# Designing a minibinder against a DUF4268 protein

How can a small protein satisfy an exposed strand's backbone while also covering a helical surface where greasy and charged side chains lie together? That is the problem posed by this DUF4268 domain-containing protein from Methanosphaera. All structures and outcomes here are model predictions, untested by experiment.

Target sequence: MKLSNVKKSLAHLSLKINTQKKHILTQIWIKNNNELFEYLFTNKETIEEELGFELFWRNKENNKSSTIGIRRNIDSIKKDNWDEYIKWHIDMGEKFNKVFTPIIKEFENEHC

Starting binder, 63 residues: ENNYLKFEGYVDKEDGTIYLKNYRFFTSYRPLTEEEIEERMKLLRELLEEHEEELEEEEEEEQ

Predicted complex (target, then binder):
């Protein structure tokens, strides 16, 4: 089925592995929407309290995208470690979805 | 309630980073079931398997 009339999400969950810097990363990626970023930033303390940990908050400096997320250092990208990293990504994704989704939906309802 | 998940993964080597992109529509939240979690584990593992040679090549680049 073609989803030709489905409104795309204002943000999405992004999962990354950086082999050069040796970290794994879970983040909310916001495409060119400073209003959404500021809305989430106003809720920063509540968001971090609900998650139980601090996040990095990077507003766009080049008018492109903003990111909110967490990094975890890793030893290597060896195959024996892949399941651990994947579990971390899924677990963080569930935590992010639980906390961010209602707030992002509140933003959409107020700004549409 | 549309709890539909769309999952995409790709490798981007622009800056030596491998991107695993889990793409979810933020329409509403419900917890994933155990079956859904296992399916995501399998898909992410398969994505890493597809790019295993590229991962090995990056570690050998500094010879």
């Amino acid at each position: 089925m073609k989803l030709s009339n489905v409104k795309k999400s204002l943000a999405h969950l992004s999962l990354k592995i950086n082999t050069q810097k040796k970290h794994i990363l879970t983040q909310i990626w916001i495409k060119n929407n400073n209003e959404l970023f500021e809305y989430l930033f106003t809720n920063k303390e509540t968001i971090e309290e609900e998650l139980g940990f601090e996040l990095f908050w990077r507003n766009k400096e080049n008018n492109k995208s903003s990111t909110i997320g967490i990094r975890r250092n890793i030893d290597s990208i060896k195959k024996d470690n892949w399941d651990e990293y994947i579990k971390w990504h899924i677990d963080m994704g569930e935590k992010f979805n639980k906390v961010f989704t209602p707030i992002i939906k509140e933003f959409e309802n107020e700004h549409c | 309630e549309n709890n539909y998940l769309k999952f995409e993964g790709y490798v981007d080597k622009e800056d030596g980073t491998i991107y695993l992109k889990n793409y979810r529509f933020f329409t509403s939240y419900r917890p994933l079931t155990e079956e859904e979690i296992e399916e995501r584990m399998k898909l992410l593992r398969e994505l890493l398997e597809e790019h295993e040679e590229e991962l090995e090549e990056e570690e050998e680049e500094e010879q």

The binder begins with a strand paired against target L15 and I17, a loop across target N97 and T101, and a helix along target W82, I86 and I90. Each candidate is built from, and compared with, the template, meaning the best design so far. Residues belong to the binder unless assigned to the target.

## 1. L32A/R45Q

What happens with L32A in the loop and R45Q in the helix?

The candidate scores far below the template and has no reliable pose. Alanine offers less surface than L32 did against target E94, and neutral glutamine cannot reproduce the salt bridge from R45 to target D83. Either loss could be responsible.

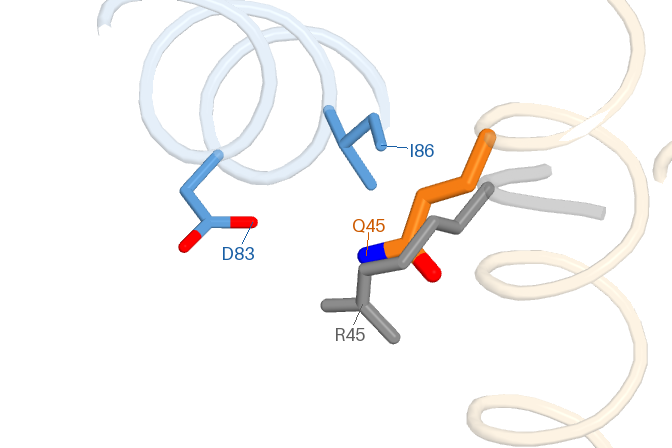
R45Q near target D83 and I86, with the old side chain gray, the new one orange and target residues blue. Here and below, any dashes link polar atoms that lie close in one sampled model; a bond that most other predictions lack is treated as absent in the text.

## 2. T27Q/Y29R

How does the loop respond to T27Q/Y29R?

Predicted affinity decreases. Y29 lay against target N97, K98 and T101 and hydrogen-bonded to target E94, whereas arginine finds no lasting contact. Q27 only grazes target T101 and K105, losing the backbone hydrogen bond to the latter. Losing the ring's broad footprint is a plausible cause.

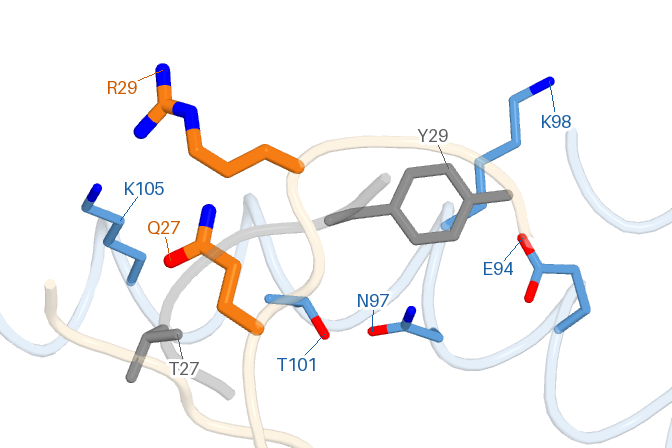
T27Q/Y29R with target E94, N97, K98, T101 and K105.

## 3. I18M/M41W

What follows from I18M in the strand and M41W in the helix?

By the model, this candidate is less likely to bind, and its placement is uncertain. Flexible M41 fitted against target I86, K87 and I90, where a rigid indole may be too bulky. I18 paired with target I17 through its backbone, and methionine favors strands less than isoleucine does.

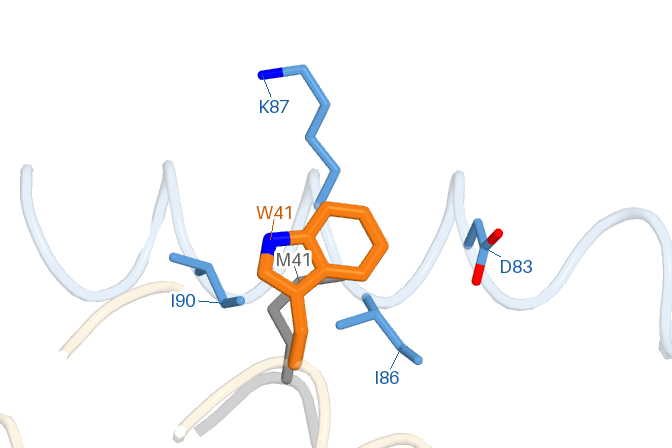
M41W with target D83, I86, K87 and I90.

## 4. Y29F/I37A/E49D

What do Y29F in the loop and I37A/E49D in the helix do together?

They are predicted to weaken binding greatly, leaving no dependable pose. Phenylalanine lacks the hydroxyl that could bond to target E94, and alanine has less reach toward target I90. Aspartate shortens the acid that paired with target K79 and touched target W82. These effects cannot be separated.

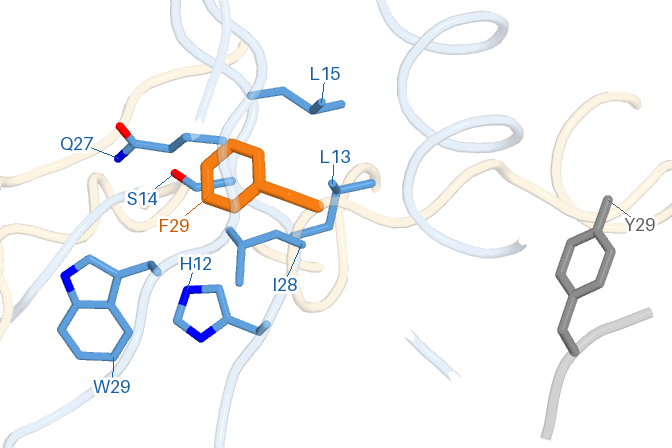
Y29F, overlaid on the earlier design's pose, with target H12, L13, S14, L15, Q27, I28 and W29.

## 5. Y29F/L48V

How does Y29F fare alongside the helix substitution L48V?

Predicted affinity falls sharply, and the model cannot settle on a pose. L48 touched target I17, W82 and I86, spanning strand and helix. Valine is shorter and less suited to helices. Y29F is shared with the previous candidate, but its own cost remains unknown.

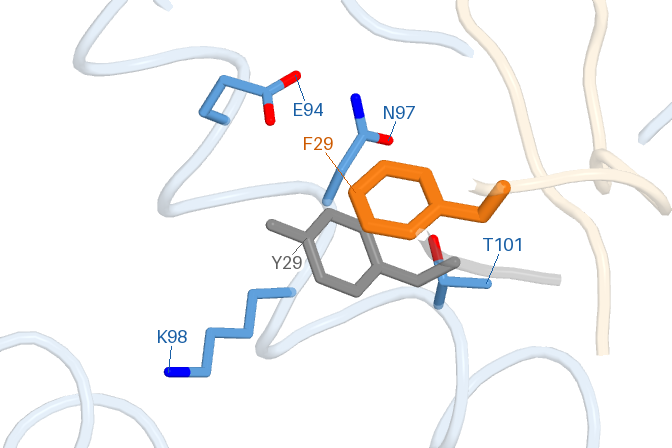
Y29F, overlaid on the earlier design's pose, with target E94, N97, K98 and T101.

## 6. L20P/L32I

What comes of L20P in the strand and L32I in the loop?

The result scores far below the template, with no trustworthy pose. L20 paired its backbone with target L15 and rested against target L15 and I17. Proline lacks an amide hydrogen and distorts strands, making it the likelier culprit, although L32I also alters the shape presented to target E94.

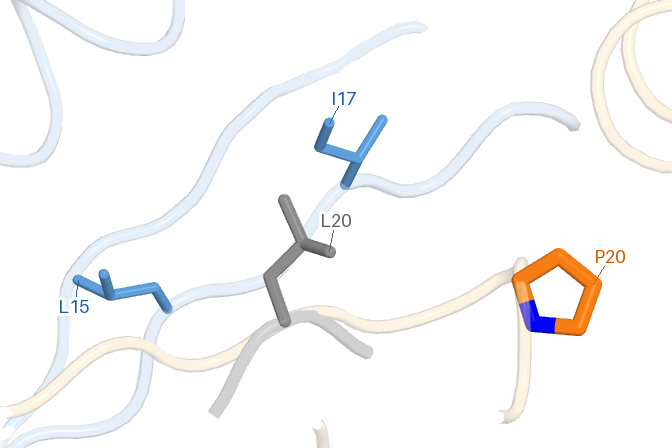
L20P, overlaid on the earlier design's pose, with target L15 and I17.

## 7. L20I/N22W/L32K

What is the effect of L20I/N22W in the strand with L32K in the loop?

Binding becomes much less likely by the model, and no clear pose emerges. L20 and N22 both touched target L15, where tryptophan may crowd the strand pairing. Lysine might seem a match for target E94, but any attraction fails to rescue this combination.

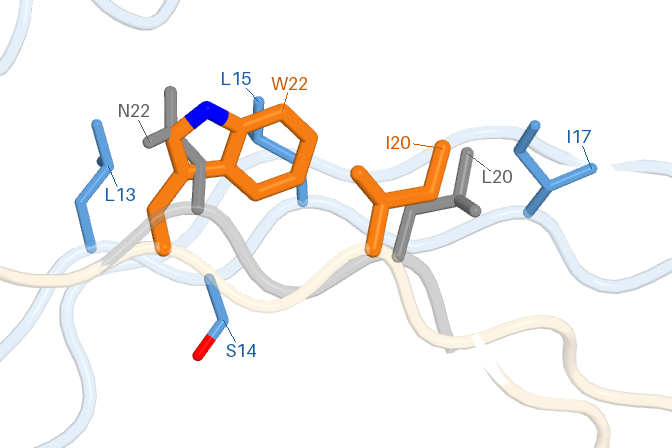
L20I/N22W with target L13, S14, L15 and I17.

## 8. R45K/E52Y

How does the helix respond to R45K/E52Y?

Predicted affinity increases, and this candidate becomes the template. K45 keeps the salt bridge to target D83 and adds contact with target I86. Y52 gives up a salt bridge to target K79 but lies against target I77 as well as W82, suggesting that a ring suits this hydrophobic patch.

Elsewhere, N22 gains backbone pairing with target L13 and R24 a salt bridge to target E94. Y29 loses its hydrogen bond to target E94, so that bond appears dispensable.

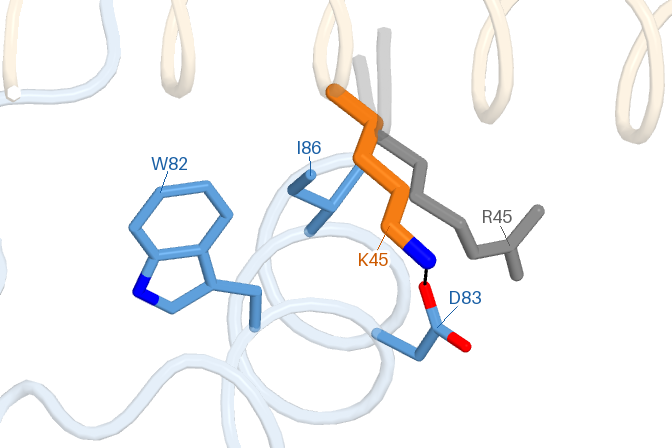
R45K with target W82, D83 and I86.

## 9. Y19H/Y29D

What happens with Y19H in the strand and Y29D in the loop?

The pair is predicted to weaken binding substantially. H19 still touches target K16, but D29 abandons the tyrosine's contacts with target N97, K98 and T101. The binder shifts, losing backbone pairing with target L13 and T19. This suggests that Y29 helps hold the wider interface in place.

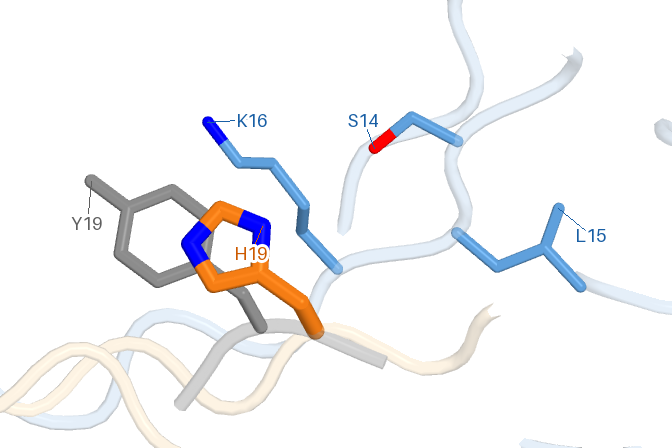
Y19H with target S14, L15 and K16.

## 10. N22F/Y23P/L32F

How does N22F in the strand combine with Y23P/L32F in the loop?

This candidate scores far below the template. F22 keeps its backbone pairing and adds packing against target L13, L15 and I90. However, P23 loses touch with target H12, F32 lacks the backbone bond to target E94, and R24 loses its salt bridge there. Added hydrophobic contact apparently cannot offset a disturbed loop.

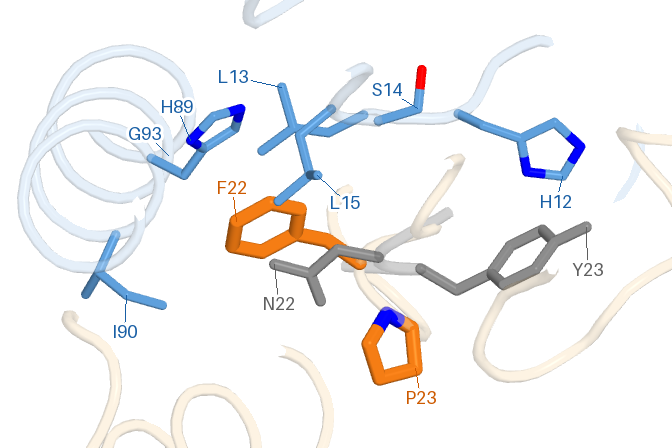
N22F/Y23P with target H12, L13, S14, L15, H89, I90 and G93.

## 11. Y4H/L20I

What do Y4H near the N-terminus and L20I in the strand do?

Predicted affinity is essentially unchanged, and the template stays. Neither residue at position 4 holds a steady target contact. I20 preserves leucine's packing and backbone pairing with target L15. This tolerance points toward N22W or L32K as the trouble in candidate 7.

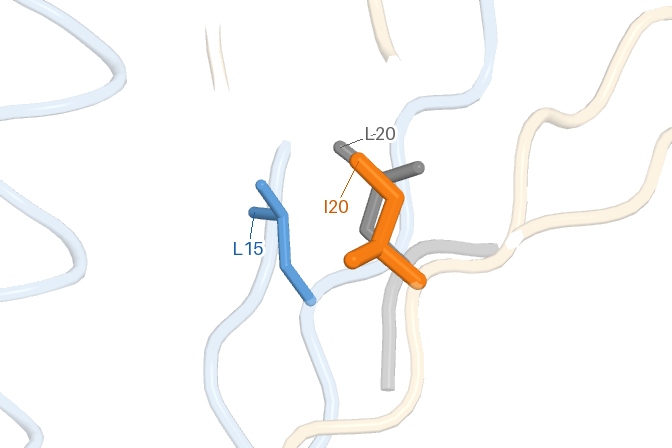
L20I beside target L15.

## 12. Y4M/E49P

What follows from Y4M near the N-terminus and E49P in the helix?

Predicted affinity drops steeply, and the pose becomes unreliable. Y4 had no stable target contact, while E49 rested on target W82. Proline interrupts helical hydrogen bonding, so it probably disrupts the segment that also carries L48 and Y52.

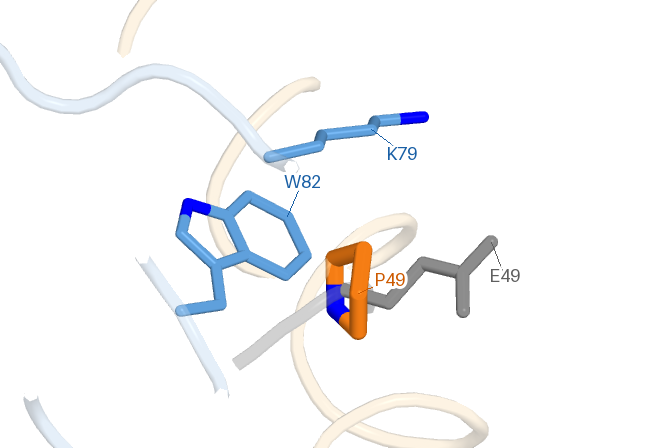
E49P, overlaid on the earlier design's pose, with target K79 and W82.

## 13. G16R/K21N

How does the strand respond to G16R/K21N?

The candidate scores above the template and replaces it. R16 retains glycine's backbone bonds to target T19 and adds a side chain against target Q20. N21 still touches target H12, and its short amide now hydrogen-bonds to target S14. F25 also gains contact with target L13, G93 and N97, while R24 loses its salt bridge to target E94. Either substitution could supply the benefit.

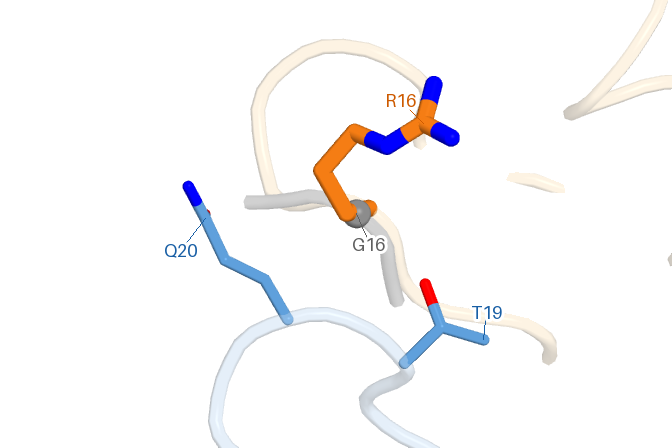
G16R with target T19 and Q20.

## 14. Y4Q/I18Y/L20I

What comes of Y4Q near the N-terminus with I18Y/L20I in the strand?

The model makes binding far less likely. Both strand positions keep their backbone pairing, I20 moves its packing from target L15 to I17, and Q4 loses only a glancing contact with target E94. These small differences do not explain the drop. I18Y is a suspect, since L20I and a change at position 4 were tolerated earlier.

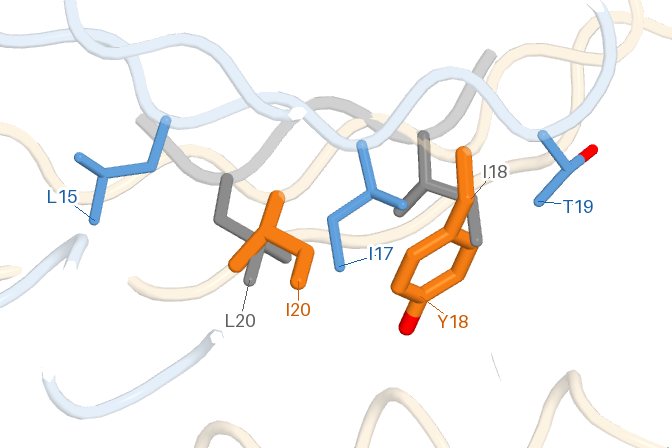
I18Y/L20I with target L15, I17 and T19.

## 15. N21M/Y23P/L44F

What happens with N21M in the strand, Y23P in the loop and L44F in the helix?

They are predicted to weaken binding. M21 touches target H12, S14 and W29 but cannot make asparagine's side-chain hydrogen bond to target S14. F44 keeps target I86 while trading target I90 for L15. P23 retains target H12 and gains backbone pairing with target S9, so the other two changes may carry the cost.

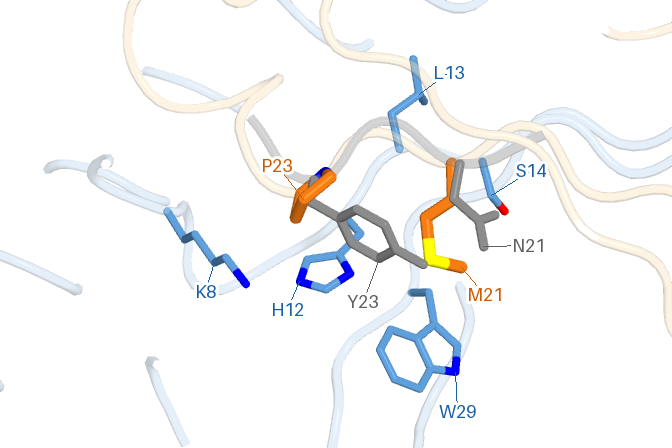
N21M/Y23P with target K8, H12, L13, S14 and W29.

## 16. Y19E/L20M/T27Q

How does Y19E/L20M in the strand combine with T27Q in the loop?

Predicted affinity rises, making this the new template. E19 keeps its packing against target K16 and adds a salt bridge, a plausible source of the gain. M20 preserves packing and pairing with target L15. Q27 retains the backbone bond to target K105, which casts further suspicion on Y29R in candidate 2. Elsewhere, F7 gains contact with target L13 and L15, while L32 loses its backbone bond to target E94.

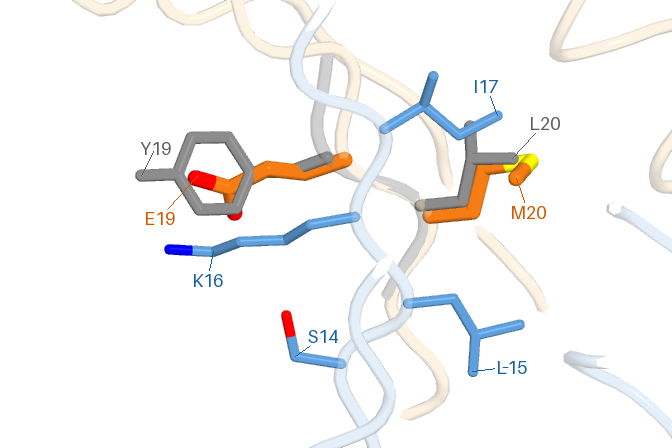
Y19E/L20M with target S14, L15, K16 and I17.

## What the target favors

The best design carries G16R/Y19E/L20M/K21N/T27Q/R45K/E52Y. It scores far above the start and has a confidently predicted interface.

Final sequence: ENNYLKFEGYVDKEDRTIEMNNYRFFQSYRPLTEEEIEERMKLLKELLEEHYEELEEEEEEEQ

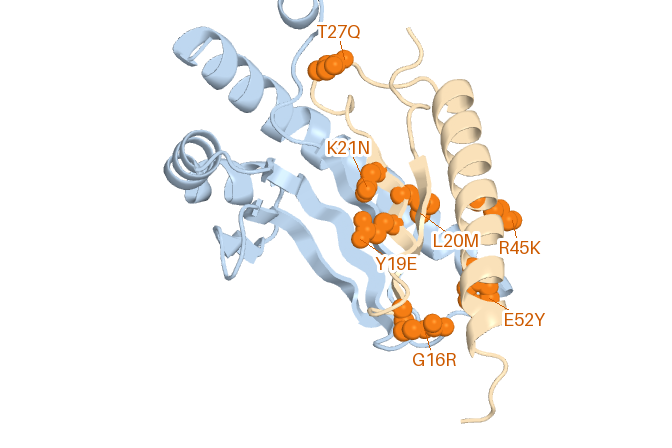
The final complex, with the target pale blue, the binder pale orange and side chains that differ from the start as orange spheres.

The predictions favor a strand whose positions 16, 18, 20 and 22 pair with target T19, I17, L15 and L13. Along it, they favor arginine at 16 against target Q20, an acid at 19 for target K16, a non-aromatic hydrophobe at 20, and a small polar residue at 21 for target S14.

In the loop, the favored design places rings at 25, 26 and 29 around target N97, with F26 reaching target F96, F100 and I104. Its helix covers target I86 and I90 with M41 and L44, and target W82 with L48 and aromatic Y52, while positive K45 meets target D83.

The predictions argue against proline in the paired strand or helix, charged replacements for Y29, and bulky rings at 18, 22, 41 or 44. They also favor keeping I18, Y29, L32 and L48. Because every candidate combines substitutions, these preferences for individual positions remain inferences.